# Fitting an antibody to a TusA family sulfurtransferase

How do you grip a surface that is both greasy and charged? This site on a TusA family sulfurtransferase from Pseudomonadota sets hydrophobic loop and helix side chains among lysines and aspartates. Covering hydrophobic groups is generally favorable, but stripping water from nearby charges has a cost.

The target sequence is: MHILDLSGMMCPIPVLKTKKFLAPLISGEKVTIITTDPDSLQDLKDFCHKTGNYLESQTRSSDKIITIIVRR

The starting antibody Fv is: VH: QVQLVETGGGLVQPGGSLRLSCEASEISSSRDISTWVRQAPGKGLEWVSLIYSNSRIELSDSLKGRFTVSRDNSKNTMNLEMNSLRAGDTAVYYCARLVVDADQLTFVWGQGTTVTVSS VL: AIQLTQSPSSLSASVGDRVTITCQATHDNEGMLNWYQQKPGKAPKLLIYDADILATGVPSRFSGSGFGTTFTFTISSLQPEDIATYFCHQLDPHLEIFGPGTKVEIK

Here is the predicted structure of the unmutated complex.
Amino acid sequence: MHILDLSGMMCPIPVLKTKKFLAPLISGEKVTIITTDPDSLQDLKDFCHKTGNYLESQTRSSDKIITIIVRR
Amino acid sequence: QVQLVETGGGLVQPGGSLRLSCEASEISSSRDISTWVRQAPGKGLEWVSLIYSNSRIELSDSLKGRFTVSRDNSKNTMNLEMNSLRAGDTAVYYCARLVVDADQLTFVWGQGTTVTVSS
Amino acid sequence: AIQLTQSPSSLSASVGDRVTITCQATHDNEGMLNWYQQKPGKAPKLLIYDADILATGVPSRFSGSGFGTTFTFTISSLQPEDIATYFCHQLDPHLEIFGPGTKVEIK
């Protein structure tokens, strides 16, 4: 299980960090992305749609957004 | 591809004011970070300000009180208001924009506009 | 507040040489550490972003590495067109900062 904590980072930086983090992973590996910028929810959704990575879930918890992505 | 053009530079006396504008060639709904950077003759790059897509502004502490920055997303422009200008403000002023569209990064700089503060 | 230093401040090398420039930050990287090339009279050009990712259209002889507070920029085989000043750059949520630059010349 991979966790990428991007708390405090402002959009569009979370997408760039997520893309870099996913690049060396093999198909089927899961990543938990933690962000605090509200705009990151839509940005990560658009990223997954564009790249074919599977968006398993997005949930809000307090001031955090938890996004789970499965590497294509 | 987006292009940035700075305007408003020129010669001004100490204590004077100038307004610089940075205009993008295309309007985009992508997230971006818009930046002003300056470079004095023969010197390195010095950060002036940044504006996020959500209009949050950060400005160099040494320039607060004299400079202000704003962004008009409807005109796709960023402005730098410079007041109480000093000889040390003489520089080429660049605007730059980091843009991410889903997964594609573009980082663009304008050609710069020259501000000269001299009596 | 974060500060960046670069070493060396200048260097002279032959065509084909490997060139290495180091950037040091006073605090751990909490954003993106980037590398720019600037030729006289021109705007800076991004070469490397987020420490080690080659920007689109940039020749593969350029590379970056590092994390935390120490970062390295390398030109694997120096070419005549690589004469420039190279800057490291940190983009954090509340500020940007540039290193002082490294001038690269052909001997």
């Amino acid at each position: 299980m991979h966790i990428l904590d991007l708390s405090g980072m402002m959009c569009p930086i979370p997408v760039l960090k997520t893309k870099k983090f996913l690049a060396p992973l093999i198909s089927g590996e899961k990543v938990t992305i933690i962000t605090t910028d509200p705009d990151s929810l839509q940005d990560l959704k658009d990223f997954c749609h564009k790249t074919g990575n599977y968006l398993e879930s997005q949930t809000r918890s307090s001031d955090k957004i938890i996004t789970i992505i499965v590497r294509r | 591809q987006v292009q940035l053009v700075e305007t408003g530079g020129g010669l001004v006396q100490p204590g004077g004011s100038l307004r610089l504008s940075c205009e993008a060639s295309e309007i985009s709904s992508s997230r971006d970070i818009s930046t002003w950077v300056r470079q004095a003759p023969g010197k390195g790059l010095e950060w002036v300000s940044l504006i996020y897509s959500n209009s949050r502004i950060e400005l160099s502490d040494s320039l607060k009180g004299r400079f202000t920055v704003s962004r008009d997303n409807s005109k796709n422009t960023m402005n730098l208001e410079m007041n109480s200008l000093r000889a040390g403000d003489t520089a080429v002023y660049y605007c730059a924009r980091l843009v991410v569209d889903a997964d594609q990064l573009t980082f663009v700089w304008g050609q710069g506009t020259t501000v000269t503060v001299s009596s | 507040a974060i500060q960046l230093t670069q070493s060396p401040s200048s260097l002279s090398a032959s065509v084909g040489d490997r060139v290495t420039i180091t950037c040091q930050a006073t605090h751990d990287n909490e954003g993106m550490l980037n590398w720019y090339q600037q030729k006289p009279g021109k705007a800076p050009k991004l070469l490397i972003y987020d420490a080690d990712i080659l920007a689109t259209g940039v020749p593969s002889r350029f590379s970056g590495s590092g994390f935390g507070t120490t970062f390295t920029f390398t030109i694997s085989s120096l070419q005549p067109e690589d004469i420039a000043t190279y800057f490291c750059h940190q983009l954090d949520p509340h500020l940007e900062i540039f290193g002082p630059g490294t001038k690269v010349e052909i001997k």

Every structure and effect on binding here comes from computation, not experiment. Antibody residues are marked VH or VL, unmarked residues belong to the target, and numbering runs sequentially along each chain. Each trial mutates the working design, the best so far, and is compared with it.

Trial 1. VH I33L + VH V100T + VL D52N appears highly detrimental to predicted binding. VH Leu33 loses the isoleucine's fit against Pro12 and Ile13, polar VH Thr100 gives up Leu16, and neutral VL Asn52 cannot keep the salt bridge to Lys20. New contacts elsewhere evidently fail to compensate, so the starting design stays.

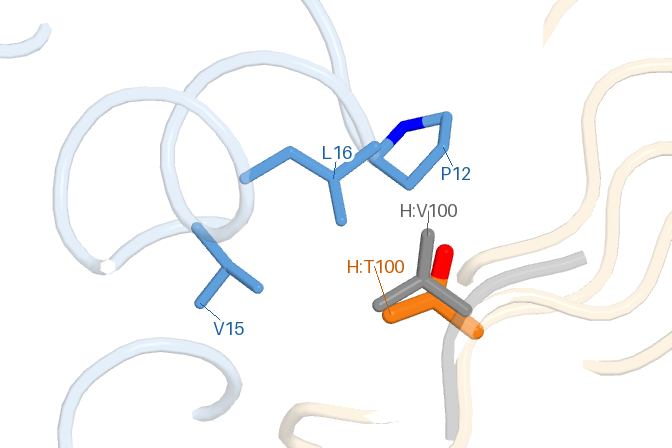
VH V100T, with the old side chain gray, the new one orange, and target Pro12, Val15 and Leu16 blue. These views use one predicted model apiece and draw its polar contacts as dashes; the text goes by what most predictions agree on, which may be fewer bonds.

Trial 2. As I read the prediction, VH D32L + VH D103Y + VL E30D is a non-event for binding. VH Tyr103 trades salt bridges to Lys19 and Lys50 for added packing against Val15 and Lys50, perhaps an even exchange. The other mutated positions only graze the target. Nothing is kept.

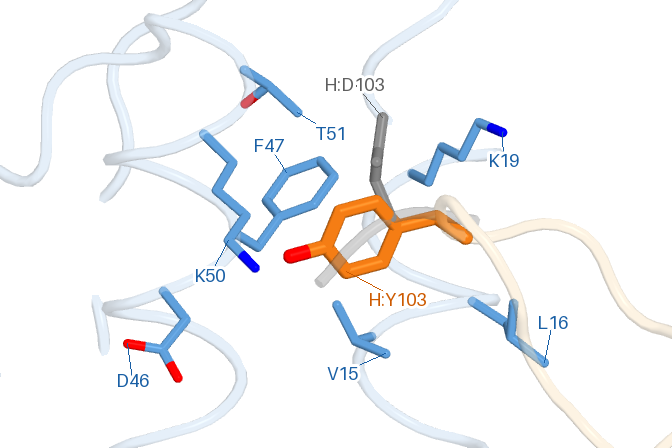
VH D103Y beside target Val15, Lys19, Phe47 and Lys50.

Trial 3. If VH Y52I + VH D103N + VH L105I + VL D50N is introduced, the computed verdict is severe impairment. The variant has no reliable placement to inspect, though neutralizing the aspartates that pair with Lys17, Lys19, Lys20 and Lys50 is a plausible cause. It is discarded.

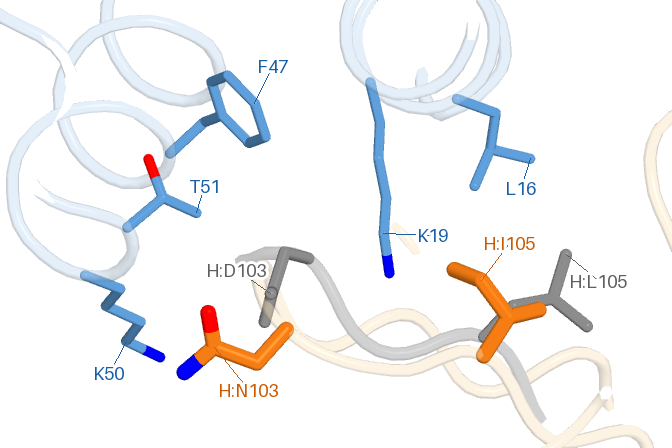
VH D103N + VH L105I near target Leu16, Lys19 and Lys50.

Trial 4. The VH D32Y + VH D103L + VL E30S variant is predicted to bind better. VH Leu103 surrenders the aspartate's salt bridges but still lies against Lys19 and Phe47, keeping its backbone hydrogen bond to Lys19. Charge therefore seems dispensable there. VH Tyr32 and VL Ser30 make little contact, while VH Leu98 now meets Ile13. Credit cannot be divided, and all three mutations enter the working design.

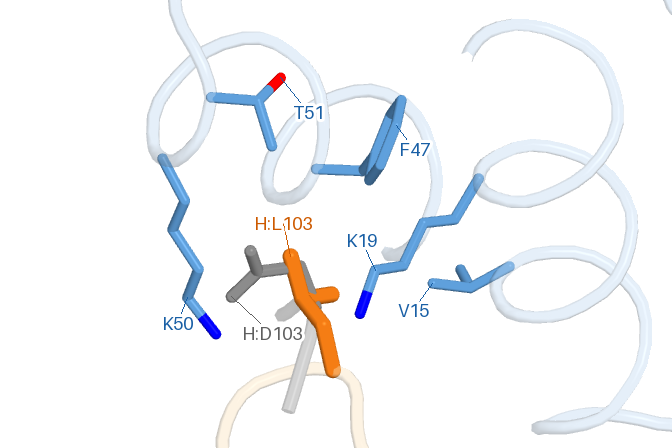
VH D103L with target Lys19, Phe47 and Lys50.

Trial 5. VH R31T + VH N54L + VH L98F looks very damaging to modelled binding and is dropped. VH Arg31 forms salt bridges with Asp39 and Asp43, whereas the short, neutral threonine touches Cys11 instead. VH Leu54 puts a hydrophobic group against Asp39, and VH Phe98 loses Ile13. Depriving those aspartates of their partner probably contributes.

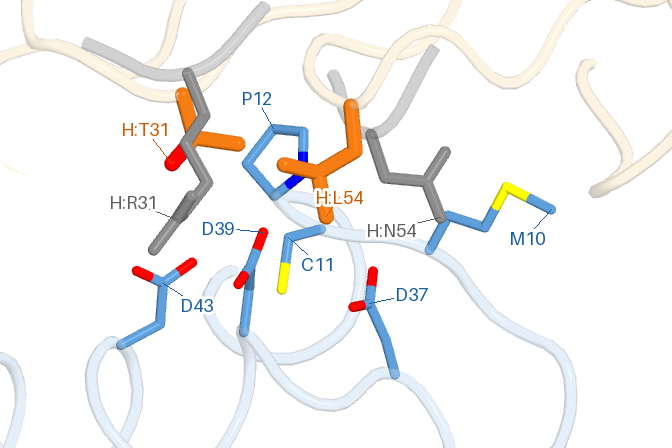
VH R31T + VH N54L near target Cys11, Asp39 and Asp43.

Trial 6. To my eye, VH R31T + VH Y52M + VH L98E is a large predicted loss. The mutations again remove the arginine and put an acid where leucine met hydrophobic Ile13. Both could hurt, but the modelled complex is too uncertain to tell. The working design stands.

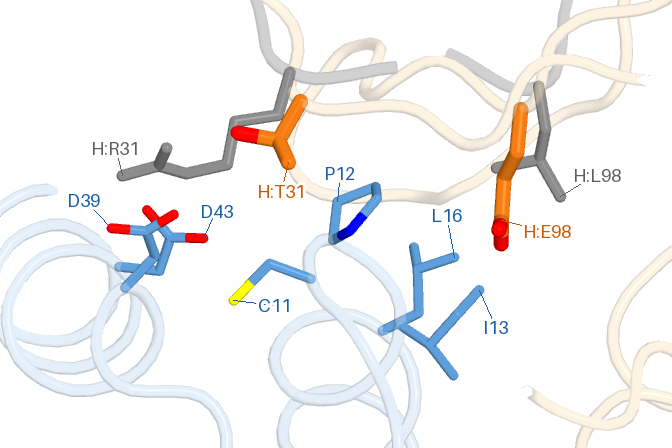
VH R31T + VH L98E laid onto the earlier design's pose, near target Ile13, Asp39 and Asp43.

Trial 7. With VH R56Y + VH L103N + VH Q104W + VL D52N, the forecast is much weaker binding. VH Asn103 loses the leucine's packing against Lys19 and Phe47, and VL Asn52 reduces the Lys20 salt bridge to a hydrogen bond. VH Tyr56 still touches Met10 and VH Trp104 only brushes Lys19, apparently offering little in return. None is retained.

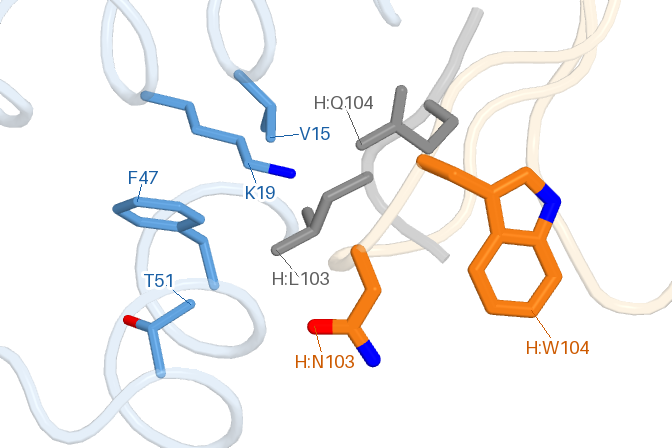
VH L103N + VH Q104W beside target Lys19 and Phe47.

Trial 8. For VH Y52F + VH Q104E + VH F107D + VL G31W, the modelled interface binds better. VL Trp31 keeps glycine's backbone hydrogen bond to Lys17 and spreads its ring across Gly8, Met9, Met10 and Ile13. VH Glu104 gains a salt bridge to Lys19. Either addition could explain the gain, since VH Phe52 simply maintains contact with Met10 and VH Asp107 has no steady target partner. All four are kept.

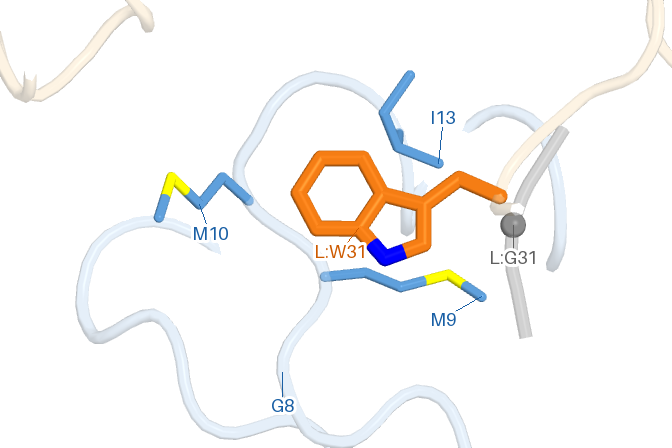
VL G31W with target Gly8, Met9, Met10 and Ile13.

Trial 9. VH N54Y + VH L103W + VL D50Y appears very harmful to computed binding and is rejected. VH Trp103 reaches Val15, Asp46 and Lys50 but stops lying along Lys19. VL Tyr50 hydrogen-bonds to Lys17 and Lys20 but loses the salt bridges, suggesting that extra aromatic bulk cannot make up for this charge pairing.

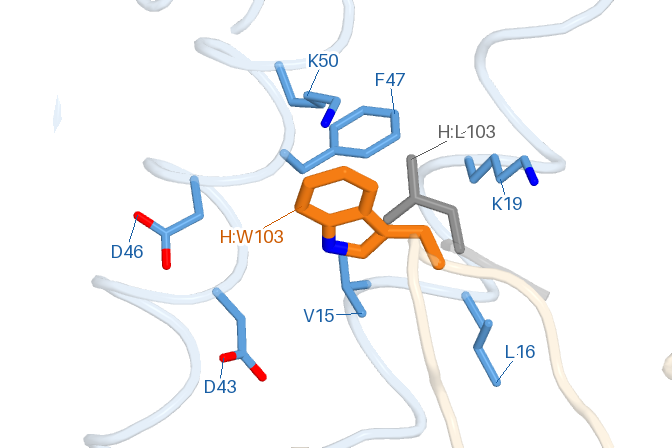
VH L103W among target Val15, Lys19, Asp46, Phe47 and Lys50.

Trial 10. The way I see it, VH R56K + VH V100L + VL M32L leaves predicted binding about level. VH Leu100 adds Val15 to the valine's contacts with Pro12 and Leu16, while VL Leu32 lets go of Leu16, so the effects may cancel. VH Lys56 meets Met10 as arginine does. The working design is unchanged.

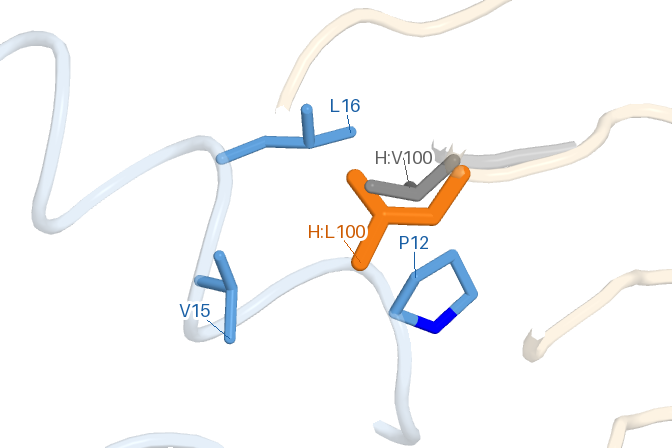
VH V100L beside target Pro12, Val15 and Leu16.

Trial 11. If VH V100L + VL D92A + VL L95S is introduced, the expected result is improved binding. VH Leu100 again reaches Val15, this time with VL Met32 intact. Fuller hydrophobic packing is a reasonable explanation, although the VL mutations, which make no steady target contact, may help indirectly. All three carry forward.

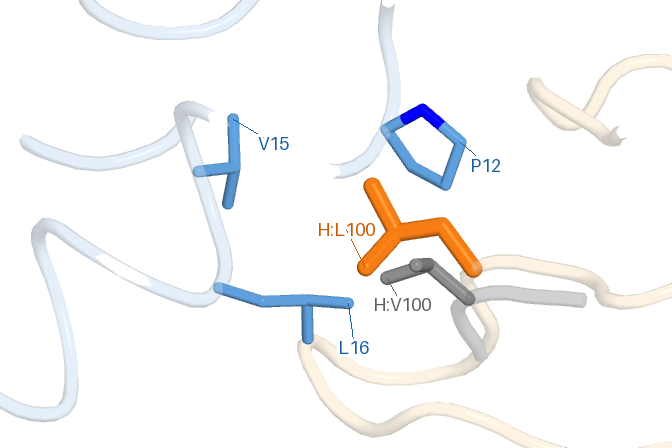
VH V100L in this variant, with target Pro12, Val15 and Leu16.

Trial 12. The VH E104D + VH L105N + VL D50E + VL L91A variant is predicted to bind far worse. VH Asn105 loosens its hold on Leu16, VL Ala91 loses Ile13, and VL Glu50 keeps a salt bridge to Lys17 but not Lys20. The antibody also shifts on the target, perhaps for lack of hydrophobic support. The set is dropped.

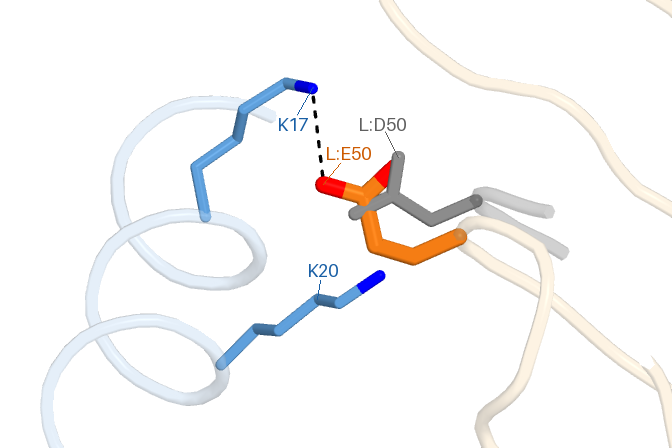
VL D50E with target Lys17 and Lys20.

Trial 13. VH N54F + VL Y49R + VL D50K + VL D52L appears strongly detrimental in the model and is discarded. The VL mutations remove the acids facing Lys17 and Lys20 and add positive charge. Repulsion is likely, though no dependable structure emerges to confirm it.

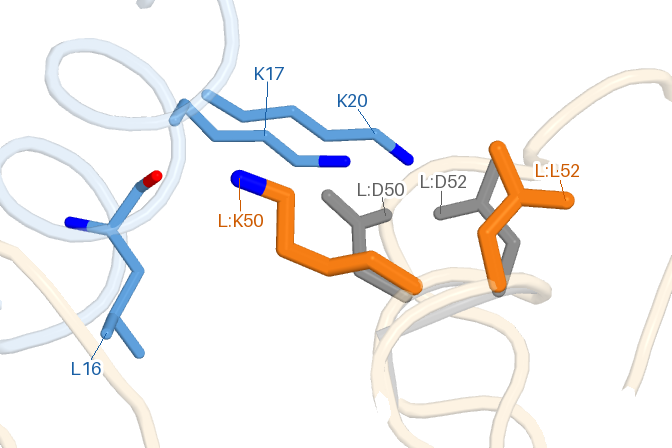
VL D50K + VL D52L laid onto the earlier design's pose, near target Lys17 and Lys20.

Trial 14. I read VH L100I + VH L105I + VL I53K as a major loss for predicted binding. VH Ile100, branching closer to the backbone, loses Val15, while VH Ile105 retains Leu16. VL Lys53 still lies against Lys20, now bringing like charges together. The modest contact changes hardly explain so large a drop, so repulsion may contribute. Nothing carries forward.

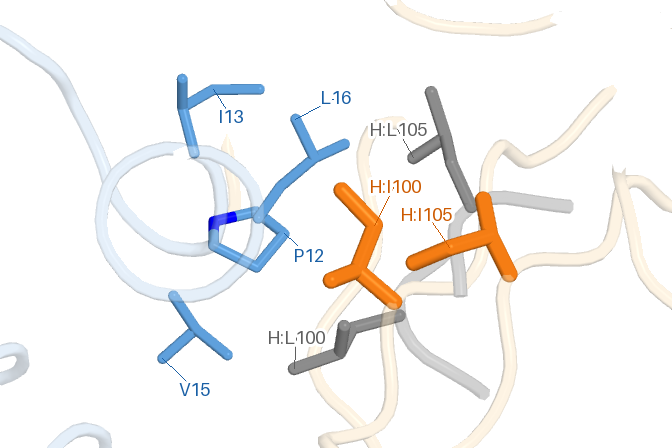
VH L100I + VH L105I near target Pro12, Val15 and Leu16.

Trial 15. With VH R56K + VL M32L + VL L33F, the computed verdict is essentially no change. VH Lys56 preserves the Met10 contact, and VL Phe33 makes no steady one. VL Leu32 largely withdraws from Ile13 and Leu16, possibly offset by VL Trp31 settling against Gly8. The working design stays.

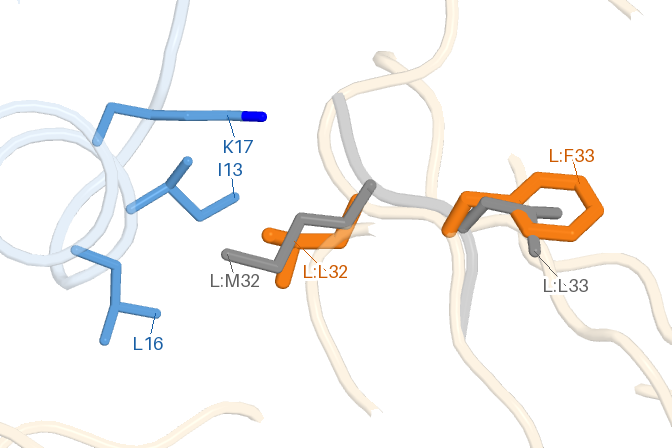
VL M32L + VL L33F near target Ile13, Leu16 and Lys17.

Trial 16. For VH R31W + VH L105V + VL D50Y + VL D52E, predicted binding is far weaker. Aromatic rings replace the charged partners of Asp39, Asp43, Lys17 and Lys20 at VH 31 and VL 50. Lost salt bridges are a likely cause, but the variant cannot be placed with confidence. It is rejected.

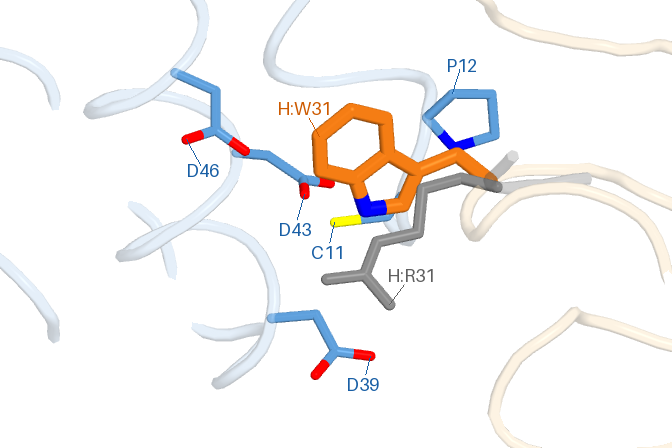
VH R31W laid onto the earlier design's pose, near target Pro12, Asp39 and Asp43.

The best design comes from trial 11. It has a confidently modelled interface and is predicted to bind far better than the start. It carries D32Y + Y52F + V100L + D103L + Q104E + F107D in VH and E30S + G31W + D92A + L95S in VL.

Its sequence is: VH: QVQLVETGGGLVQPGGSLRLSCEASEISSSRYISTWVRQAPGKGLEWVSLIFSNSRIELSDSLKGRFTVSRDNSKNTMNLEMNSLRAGDTAVYYCARLVLDALELTDVWGQGTTVTVSS VL: AIQLTQSPSSLSASVGDRVTITCQATHDNSWMLNWYQQKPGKAPKLLIYDADILATGVPSRFSGSGFGTTFTFTISSLQPEDIATYFCHQLAPHSEIFGPGTKVEIK

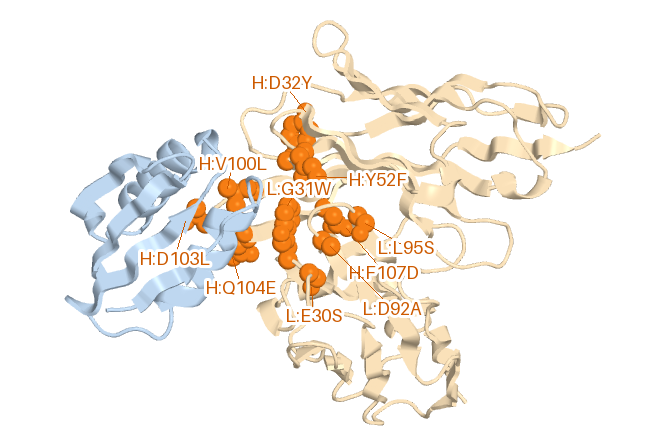
The final complex, with the target pale blue, the binder pale orange, and side chains that differ from the start as orange spheres.

For this target, the predictions favor close hydrophobic packing. VH Leu100 covers Pro12, Val15 and Leu16, supported by VH Ile33 and VH Leu105, while VH Leu103 rests against Phe47 and the neighboring lysines. The rings of VL Trp31 and VH Phe52 meet Met10, and VL Trp31 and VL Leu91 cover Ile13. There seems to be room for lysine at VH 56 and leucine at VL 32.

They also favor matched charges around that patch: VH Arg31 for Asp39 and Asp43, VL Asp50 for Lys17 and Lys20, and VL Asp52 for Lys20. Every trial that alters one of these is predicted to bind far worse, although grouped mutations leave individual effects uncertain. On this evidence, avoid removing those charges, placing positive side chains near Lys17 and Lys20, or swapping the hydrophobic residues over Pro12, Ile13 and Leu16 for small or polar ones.